Interviewer: The target is a PRC-barrel domain-containing protein from Streptomyces.

Target sequence: MTAPRSDAPQRLTGLRVVDVHGTKVGTVQQVYRDDATNAPEWITVRTGLLGLKEPFVPLAGARRTGDELHVPHTRGTIRSAPRIDTTDHLDPSAETRLYDHYGIPRPGASGPG

Starting minibinder: HMSLPAILAYYFYLMQQFKARGSDEDNENFLIAFAFYYRYGSPEDRKKGLELLEEKKKKAAAQ

Structure prediction before any mutation:
Amino acid sequence: MTAPRSDAPQRLTGLRVVDVHGTKVGTVQQVYRDDATNAPEWITVRTGLLGLKEPFVPLAGARRTGDELHVPHTRGTIRSAPRIDTTDHLDPSAETRLYDHYGIPRPGASGPG
Amino acid sequence: HMSLPAILAYYFYLMQQFKARGSDEDNENFLIAFAFYYRYGSPEDRKKGLELLEEKKKKAAAQ
């Protein structure tokens, strides 16, 4: 009758972000979802005590294990991600810069350089 | 060095495994894999992905 028996929220917000080497990066602050499917595609990660750096991290290749969200990127890569000023949506220009930064193929992008 | 079709096939396999297992953690991992599959898939792939999502919702409701 009550909510699911999970001790952690079913949402990604608040999970500890751990890099590819097992190093703590920060905590999931916001989750950016696809409008059509509501599937989670990007997160912002609050790093440090000041909370002034909130890099975007892609969920491609990520895996939740317990209270941790493991991402296939290094802490250094995450900390150097381009700064994106947004509140509601991640515009295509910003997404392109992020895809380039993380080395992730862009959907449908193929052809001569 | 996996091609995009091979990567999509792998994520479709993962979605099926996480759908079958049904824990809260598996449900979240299903959605993470689904997001990639849906974003990079052909229209046919997207339709197959949405069918799996709907099946997972029905299983959850039946429990």
């Amino acid at each position: 009758m009550t909510a699911p028996r999970s001790d952690a929220p079913q949402r990604l917000t608040g999970l500890r972000v751990v890099d590819v080497h097992g190093t703590k990066v920060g905590t999931v602050q916001q989750v950016y979802r696809d409008d059509a499917t509501n599937a989670p595609e990007w997160i912002t990660v609050r790093t440090g005590l000041l909370g002034l750096k909130e890099p975007f991290v892609p969920l491609a290749g990520a895996r939740r294990t317990g209270d941790e969200l493991h991402v296939p990127h290094t802490r250094g890569t995450i900390r150097s991600a381009p700064r994106i000023d947004t509140t509601d949506h991640l515009d295509p220009s910003a997404e392109t810069r992020l895809y380039d930064h993380y080395g992730i193929p862009r959907p449908g992008a193929s052809g001569p350089g | 060095h996996m091609s995009l079709p091979a990567i999509l096939a792998y994520y479709f396999y993962l979605m099926q495994q996480f759908k079958a297992r049904g824990s809260d953690e598996d449900n979240e991992n299903f959605l993470i894999a689904f997001a990639f599959y849906y974003r990079y898939g052909s229209p046919e792939d997207r339709k197959k992905g949405l069918e799996l999502l709907e099946e997972k919702k029905k299983k959850a409701a039946a429990q």

Designer: All structures and binding effects here are computed, not measured.

Interviewer: Binder Y11 grazes target G61, F18 meets target R63, and E28 and R39 form salt bridges to target R64 and E41/E95, respectively. Does Y11Q+F18E+E28K+R39M enhance predicted binding?

Designer: No, it is greatly diminished, and no reliable complex emerges. Losing both charge pairings is a plausible cause.

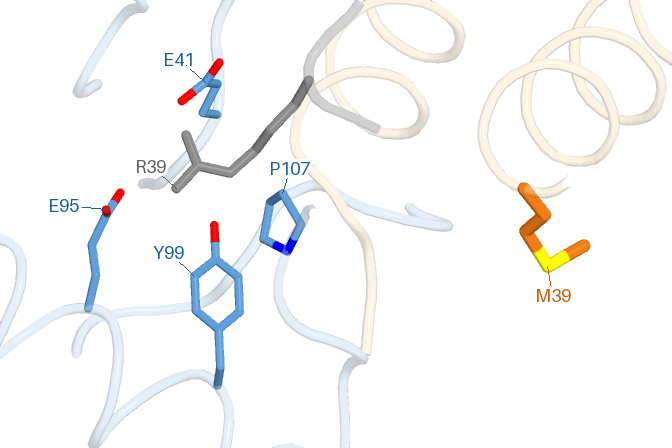
R39M overlaid on the earlier pose, old side chain gray, new orange, and target E41, E95, Y99 and P107 blue. Throughout, dashed lines are the polar contacts of just the one model drawn; a bond that most other predictions lack is treated as absent in the text.

Interviewer: Binder E25 hydrogen-bonds to target G66's backbone, while F34, Y38 and, faintly, L50 touch target T37. Is predicted binding preserved, improved or reduced following E25Y+F34S+Y38A+L50Q?

Designer: Sharply reduced, with the binder's placement uncertain. Removing two aromatic rings may cost packing, though no mutation is isolated.

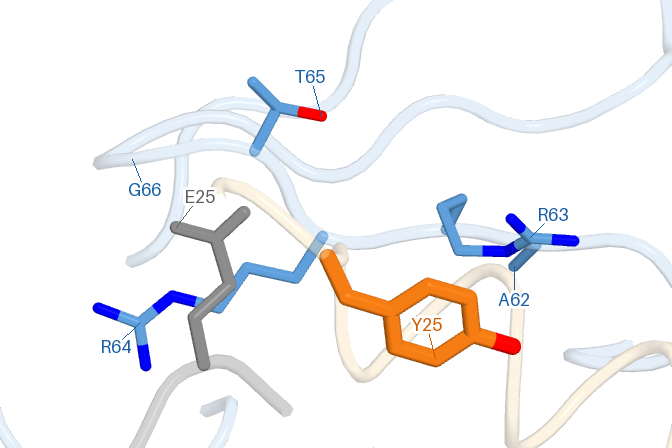
E25Y overlaid on the earlier pose, near target R64, T65 and G66.

Interviewer: Binder E28 pairs with target R64 and bonds to target R11's backbone. Is E28D predicted to bind worse than the start?

Designer: No, far better, and it becomes the working design. D28 keeps the salt bridge and trades the backbone bond for contact with target L12. Being one carbon shorter, it probably fits more comfortably.

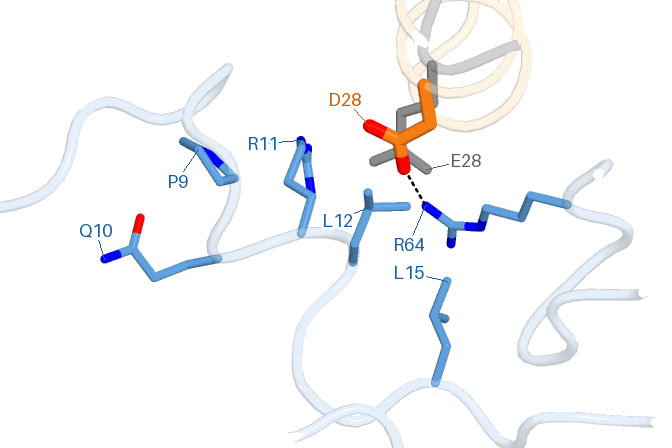
E28D beside target R11, L12 and R64.

Interviewer: Binder D24 brushes target R64, D28 pairs with it, and F34 covers target T37 and A39. Does D24A+D28K+F34L enhance modelled binding?

Designer: No, it falls steeply, leaving no dependable pose. The target's arginines probably repel the lysine.

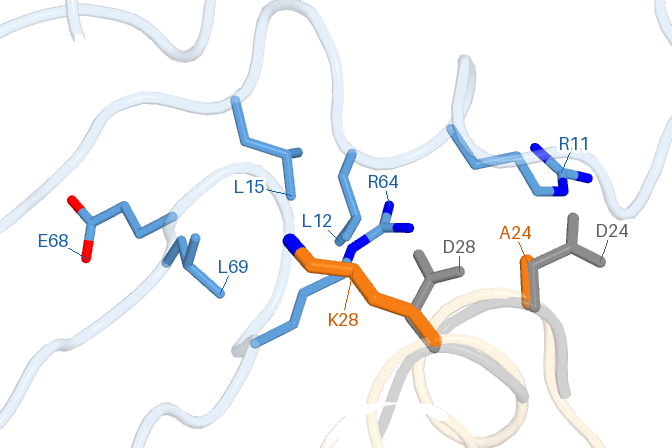
D28K+D24A overlaid on the earlier pose, near target R11 and R64.

Interviewer: Binder Y11, N29 and Y40 hydrogen-bond to the target backbone at G61, R64 and P105, and R39 pairs with target E41 and E95. Does Y11G+N29Q+R39V+Y40I preserve, improve or reduce predicted binding?

Designer: It reduces it greatly. The binder cannot be placed reliably, perhaps partly because valine cannot replace arginine's salt bridges.

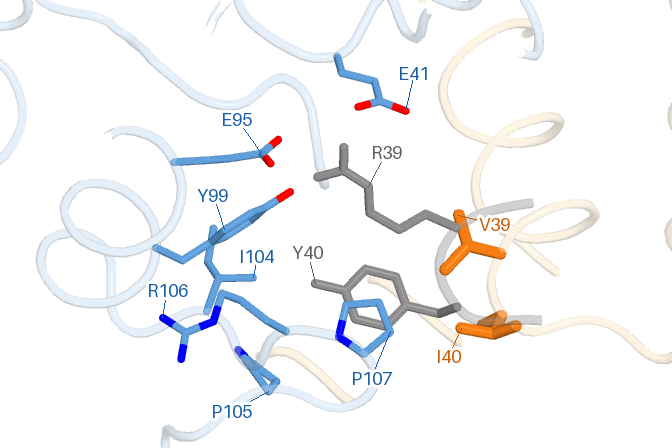
R39V+Y40I overlaid on the earlier pose, near target E41, E95 and P105.

Interviewer: Binder Y11 bonds to target G61, D28 pairs with target R64, and I32 rests against target L59 and A62. Is Y11Q+D28E+I32L expected to bind worse than the working design?

Designer: Yes, far worse, with no trustworthy pose. Undoing the favorable shortening at position 28 probably contributes.

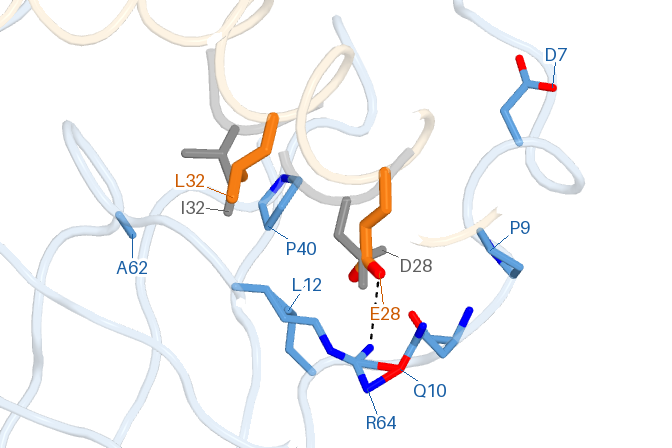
D28E+I32L near target L12, A62 and R64.

Interviewer: Binder E25 lies along target R64 and T65 and bonds to G66. Does E25H enhance predicted binding?

Designer: No, it is greatly diminished. H25 gains a hydrogen bond to target R64 but loses the T65 contact and G66 bond, suggesting that glutamate's hold on the backbone matters.

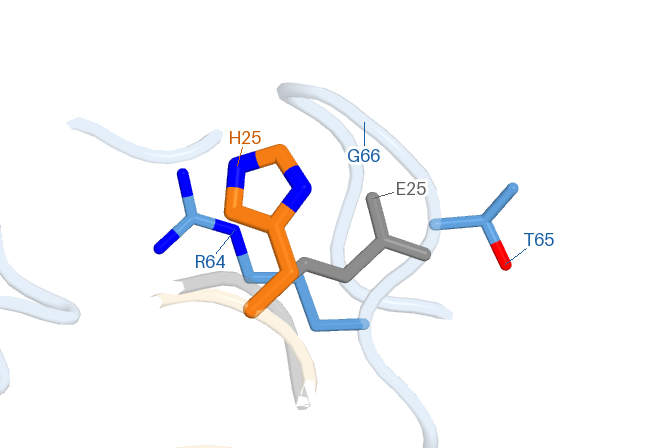
E25H beside target R64, T65 and G66.

Interviewer: Binder A33 has no steady target contact. Is computed binding preserved, improved or reduced following A33Y?

Designer: Reduced. Y33 hydrogen-bonds to target R63, but binder N29 loses contact with that arginine, possibly a poor exchange in this setting.

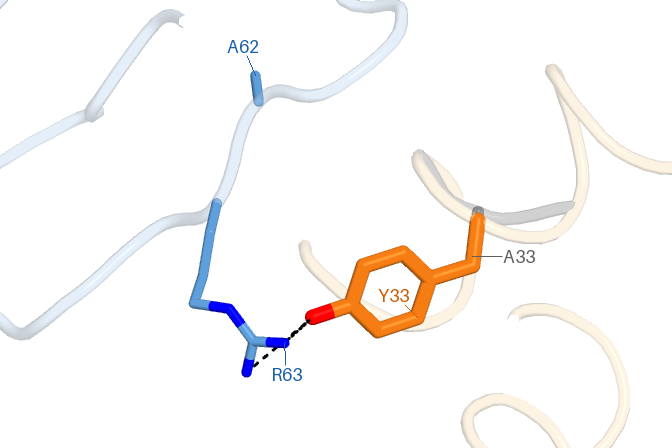
A33Y beside target A62 and R63.

Interviewer: Binder Y40 lies against target P105 and P107; binder L53 and A60 lack steady contacts. Is Y40N+L53Y+A60K predicted to bind worse?

Designer: Yes, far worse. N40 hardly reaches the prolines, and the pose shifts, bringing binder F12, M15 and Y53 against target P4 and breaking binder Y11's backbone bond. The new packing apparently cannot compensate.

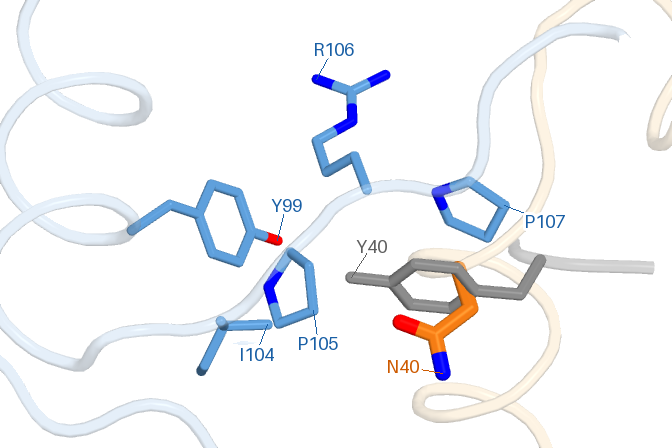
Y40N beside target P105 and P107.

Interviewer: Binder Y11, E25, D28 and F34 engage target G61, G66, R64 and T37, respectively. Does Y11F+E25P+D28E+F34R enhance modelled binding?

Designer: No, it drops sharply, without a convincing complex. Proline may disturb the helix while removing a useful glutamate, and position 28 lengthens again.

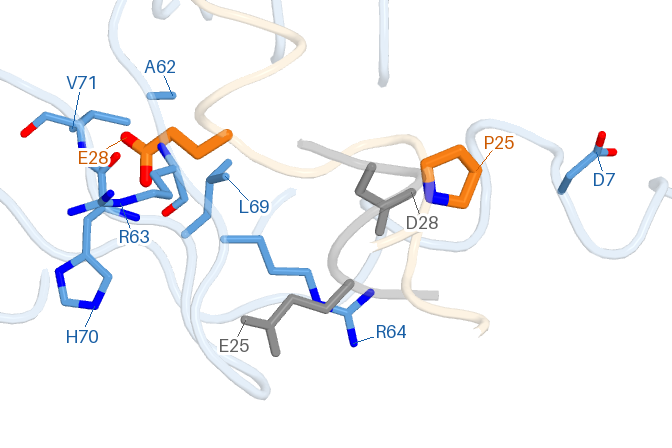
D28E+E25P overlaid on the earlier pose, near target R63 and R64.

Interviewer: Binder N29 bonds to target R64's backbone, A35 skims target A39, P40 and E41, and Y38 meets target T37. Is predicted binding preserved, improved or reduced following N29E+A35V+Y38V?

Designer: Greatly reduced, with the pose unresolved. Unlike asparagine, charged glutamate cannot donate a side-chain hydrogen bond, which may matter against that backbone.

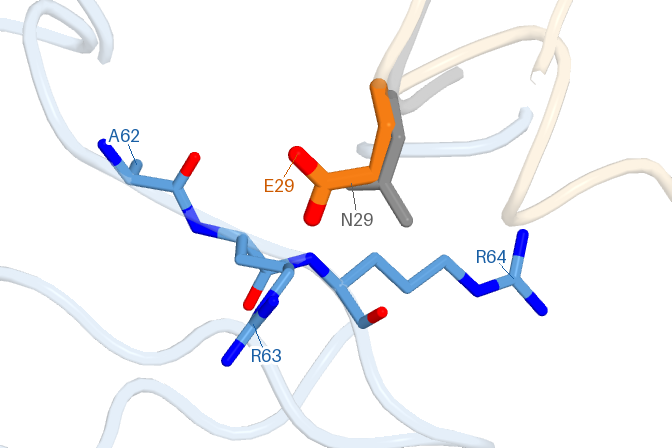
N29E overlaid on the earlier pose, near target R63 and R64.

Interviewer: At those same positions, is N29W+A35T+Y38N expected to bind worse than the working design?

Designer: Yes, far worse, again without reliable placement. Tryptophan may be too bulky, although the other mutations could also be responsible.

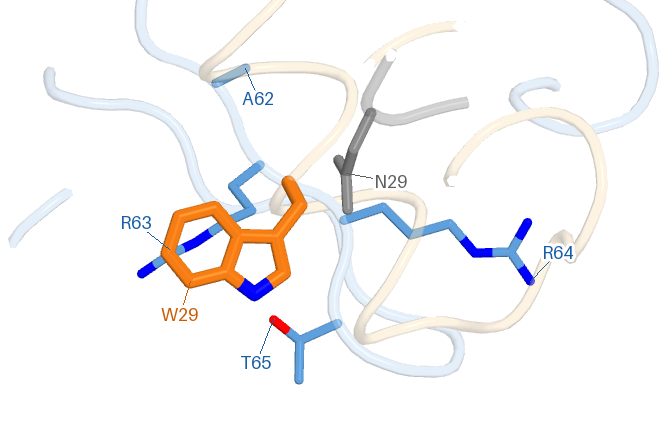
N29W overlaid on the earlier pose, near target R63, R64 and T65.

Interviewer: Binder L14 and A33 lack steady contacts, and D24 just reaches target R64. Does L14E+D24E+A33Y enhance predicted binding?

Designer: Yes, and all three join the working design. E14 forms a salt bridge with target R63, Y33 hydrogen-bonds to it, and E24 stays peripheral; binder Y11 loses its backbone bond. Since A33Y alone hurts, the gain probably needs one or both glutamates.

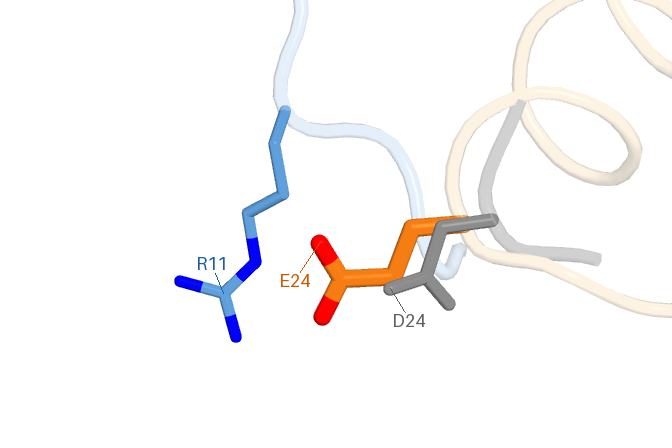
D24E near target R11.

Interviewer: Binder D28 touches target L12 and pairs with R64. Is modelled binding preserved, improved or reduced following D28V?

Designer: Roughly preserved, so D28 stays. Valine loses the salt bridge but nestles against target Q10, R11, L12 and R64, while binder E24 pairs with target R11. Compactness may matter here as much as charge.

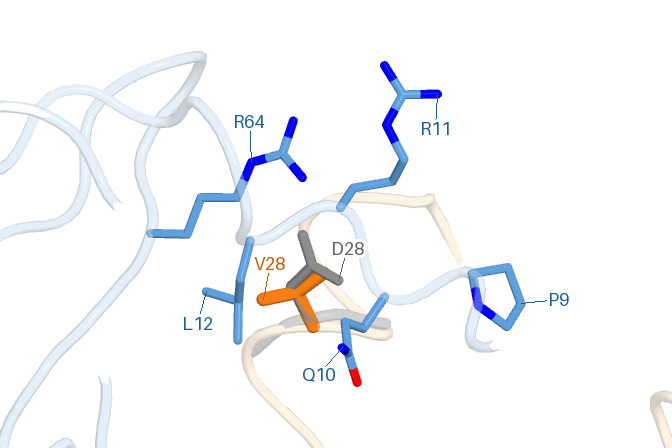
D28V beside target Q10, R11, L12 and R64.

Interviewer: Binder Y40 contacts target P105 and P107, whereas binder P5, K19 and K56 have no steady target partners. Is P5A+K19L+Y40R+K56F predicted to bind worse?

Designer: No, better, and it becomes the working design. R40 keeps only the P107 contact and the others remain off the interface, so contacts don't explain the gain.

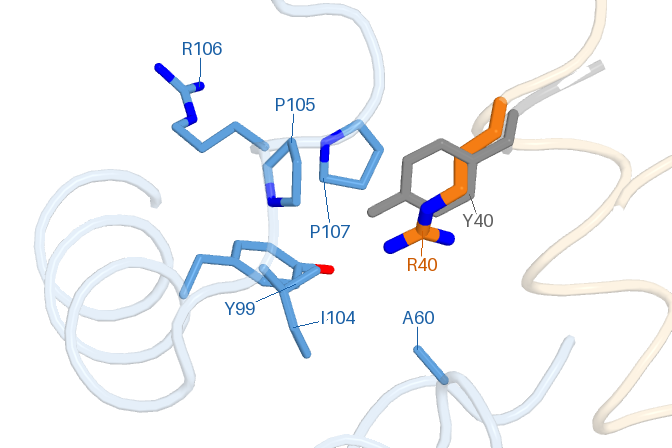
Y40R beside target P105 and P107.

Interviewer: Binder A35 skims target A39 through E41, Y38 meets target T37, R40 meets target P107, and S42 has no steady contact. Does A35Y+Y38Q+R40M+S42G enhance computed binding?

Designer: No, it is diminished. Y35 reaches target E41, L59, A60 and Y99, but Q38 and M40 lose contact, and binder R39 loses both salt bridges. The new ring may displace that arginine.

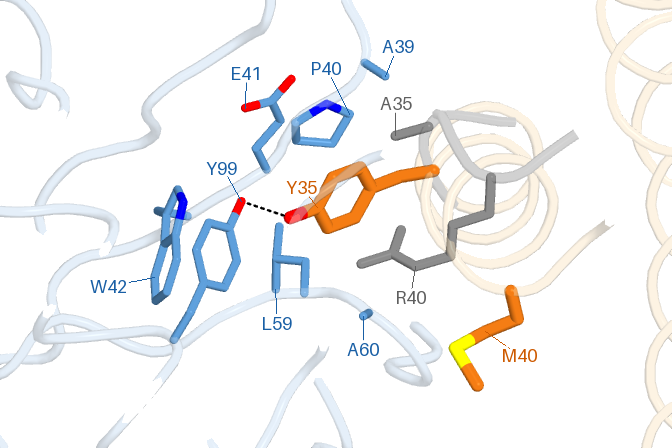
A35Y+R40M near target E41, L59, A60 and Y99.

Interviewer: Binder Y11 grazes target G61, D28 now pairs with target R11 and R64, and I32 sits among target L12, L59 and A62. Does Y11I+D28N+I32V preserve, improve or reduce predicted binding?

Designer: It reduces it greatly, with no credible pose. Neutral valine is tolerated at 28, so lost charge alone seems insufficient; a smaller residue at 32 may also loosen hydrophobic packing.

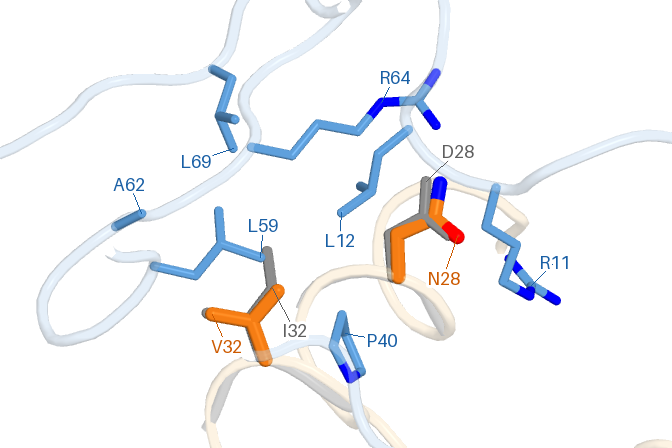
I32V+D28N overlaid on the earlier pose, near target L12, L59 and R64.

Interviewer: Binder Y11 and A35 lightly touch target G61 and A39 through E41, and S42 is off the interface. Is Y11F+A35V+S42R expected to bind worse?

Designer: Yes, far worse. V35 presses against target A39 and E41. Binder R39 gains a bond to target Y99, but F11 and R40 lose their contacts. Crowding at 35 is one possible explanation.

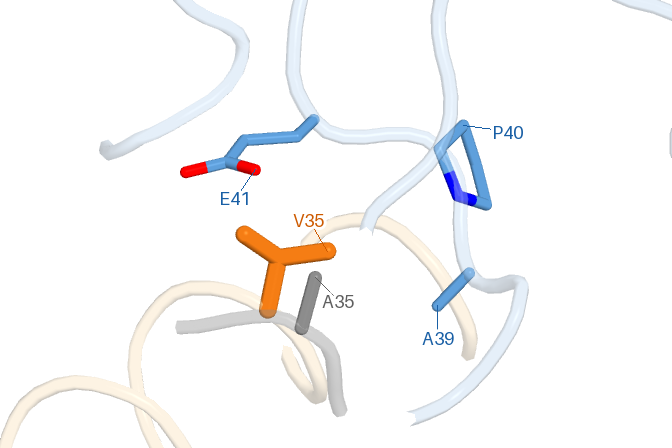
A35V beside target A39, P40 and E41.

Interviewer: Binder L31 and R40 rest on target P40 and P107; binder A9 and D45 lack steady contacts. Does A9E+L31E+R40H+D45Q enhance predicted binding?

Designer: No, it is diminished. Both proline contacts persist, and E31 gains a salt bridge to target R33. The contacts leave this unexplained, though partly burying a charge could be costly.

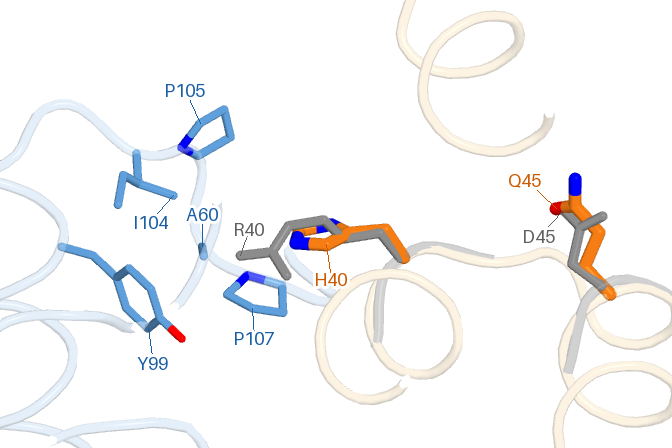
R40H+D45Q with target Y99, P105 and P107.

Interviewer: Which design ranks best overall?

Designer: The one carrying P5A+L14E+K19L+D24E+E28D+A33Y+Y40R+K56F. It is predicted to bind far better than the start, with a confidently modelled interface.

Final sequence: HMSLAAILAYYFYEMQQFLARGSEEDNDNFLIYFAFYYRRGSPEDRKKGLELLEEFKKKAAAQ

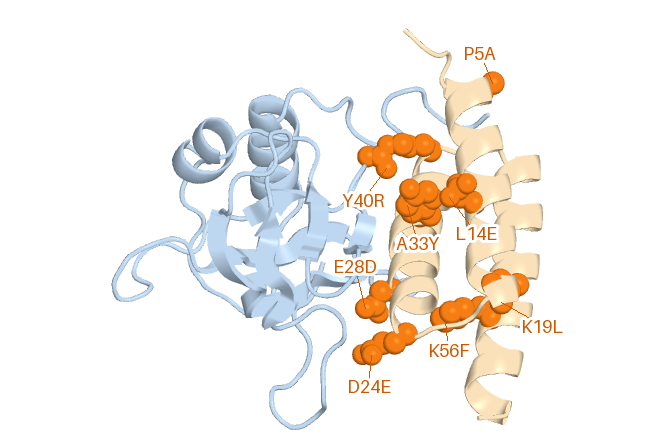
The final complex, target pale blue and binder pale orange, with side chains that differ from the start as orange spheres.

Interviewer: What does this target want from a binder?

Designer: The predictions favor an interface carried by the binder's second helix, with acidic residues facing the target's arginines. Single mutations give the clearest evidence: glutamate at 25 for target G66's backbone, and a compact residue at 28, aspartate or valine, beside target R11, L12 and R64.

Combined mutations suggest the rest. They favor binder E14 and Y33 together around target R63, N29 on target R64's backbone, and R39 between target E41 and E95. Hydrophobic packing comes from binder L31 on target P40, I32 against target L12, L59 and A62, and the rings of F34 and Y38 over target T37.

The predictions argue against glutamate or lysine at binder position 28, enlarging A35, or giving up R39's salt bridges for extra contacts elsewhere.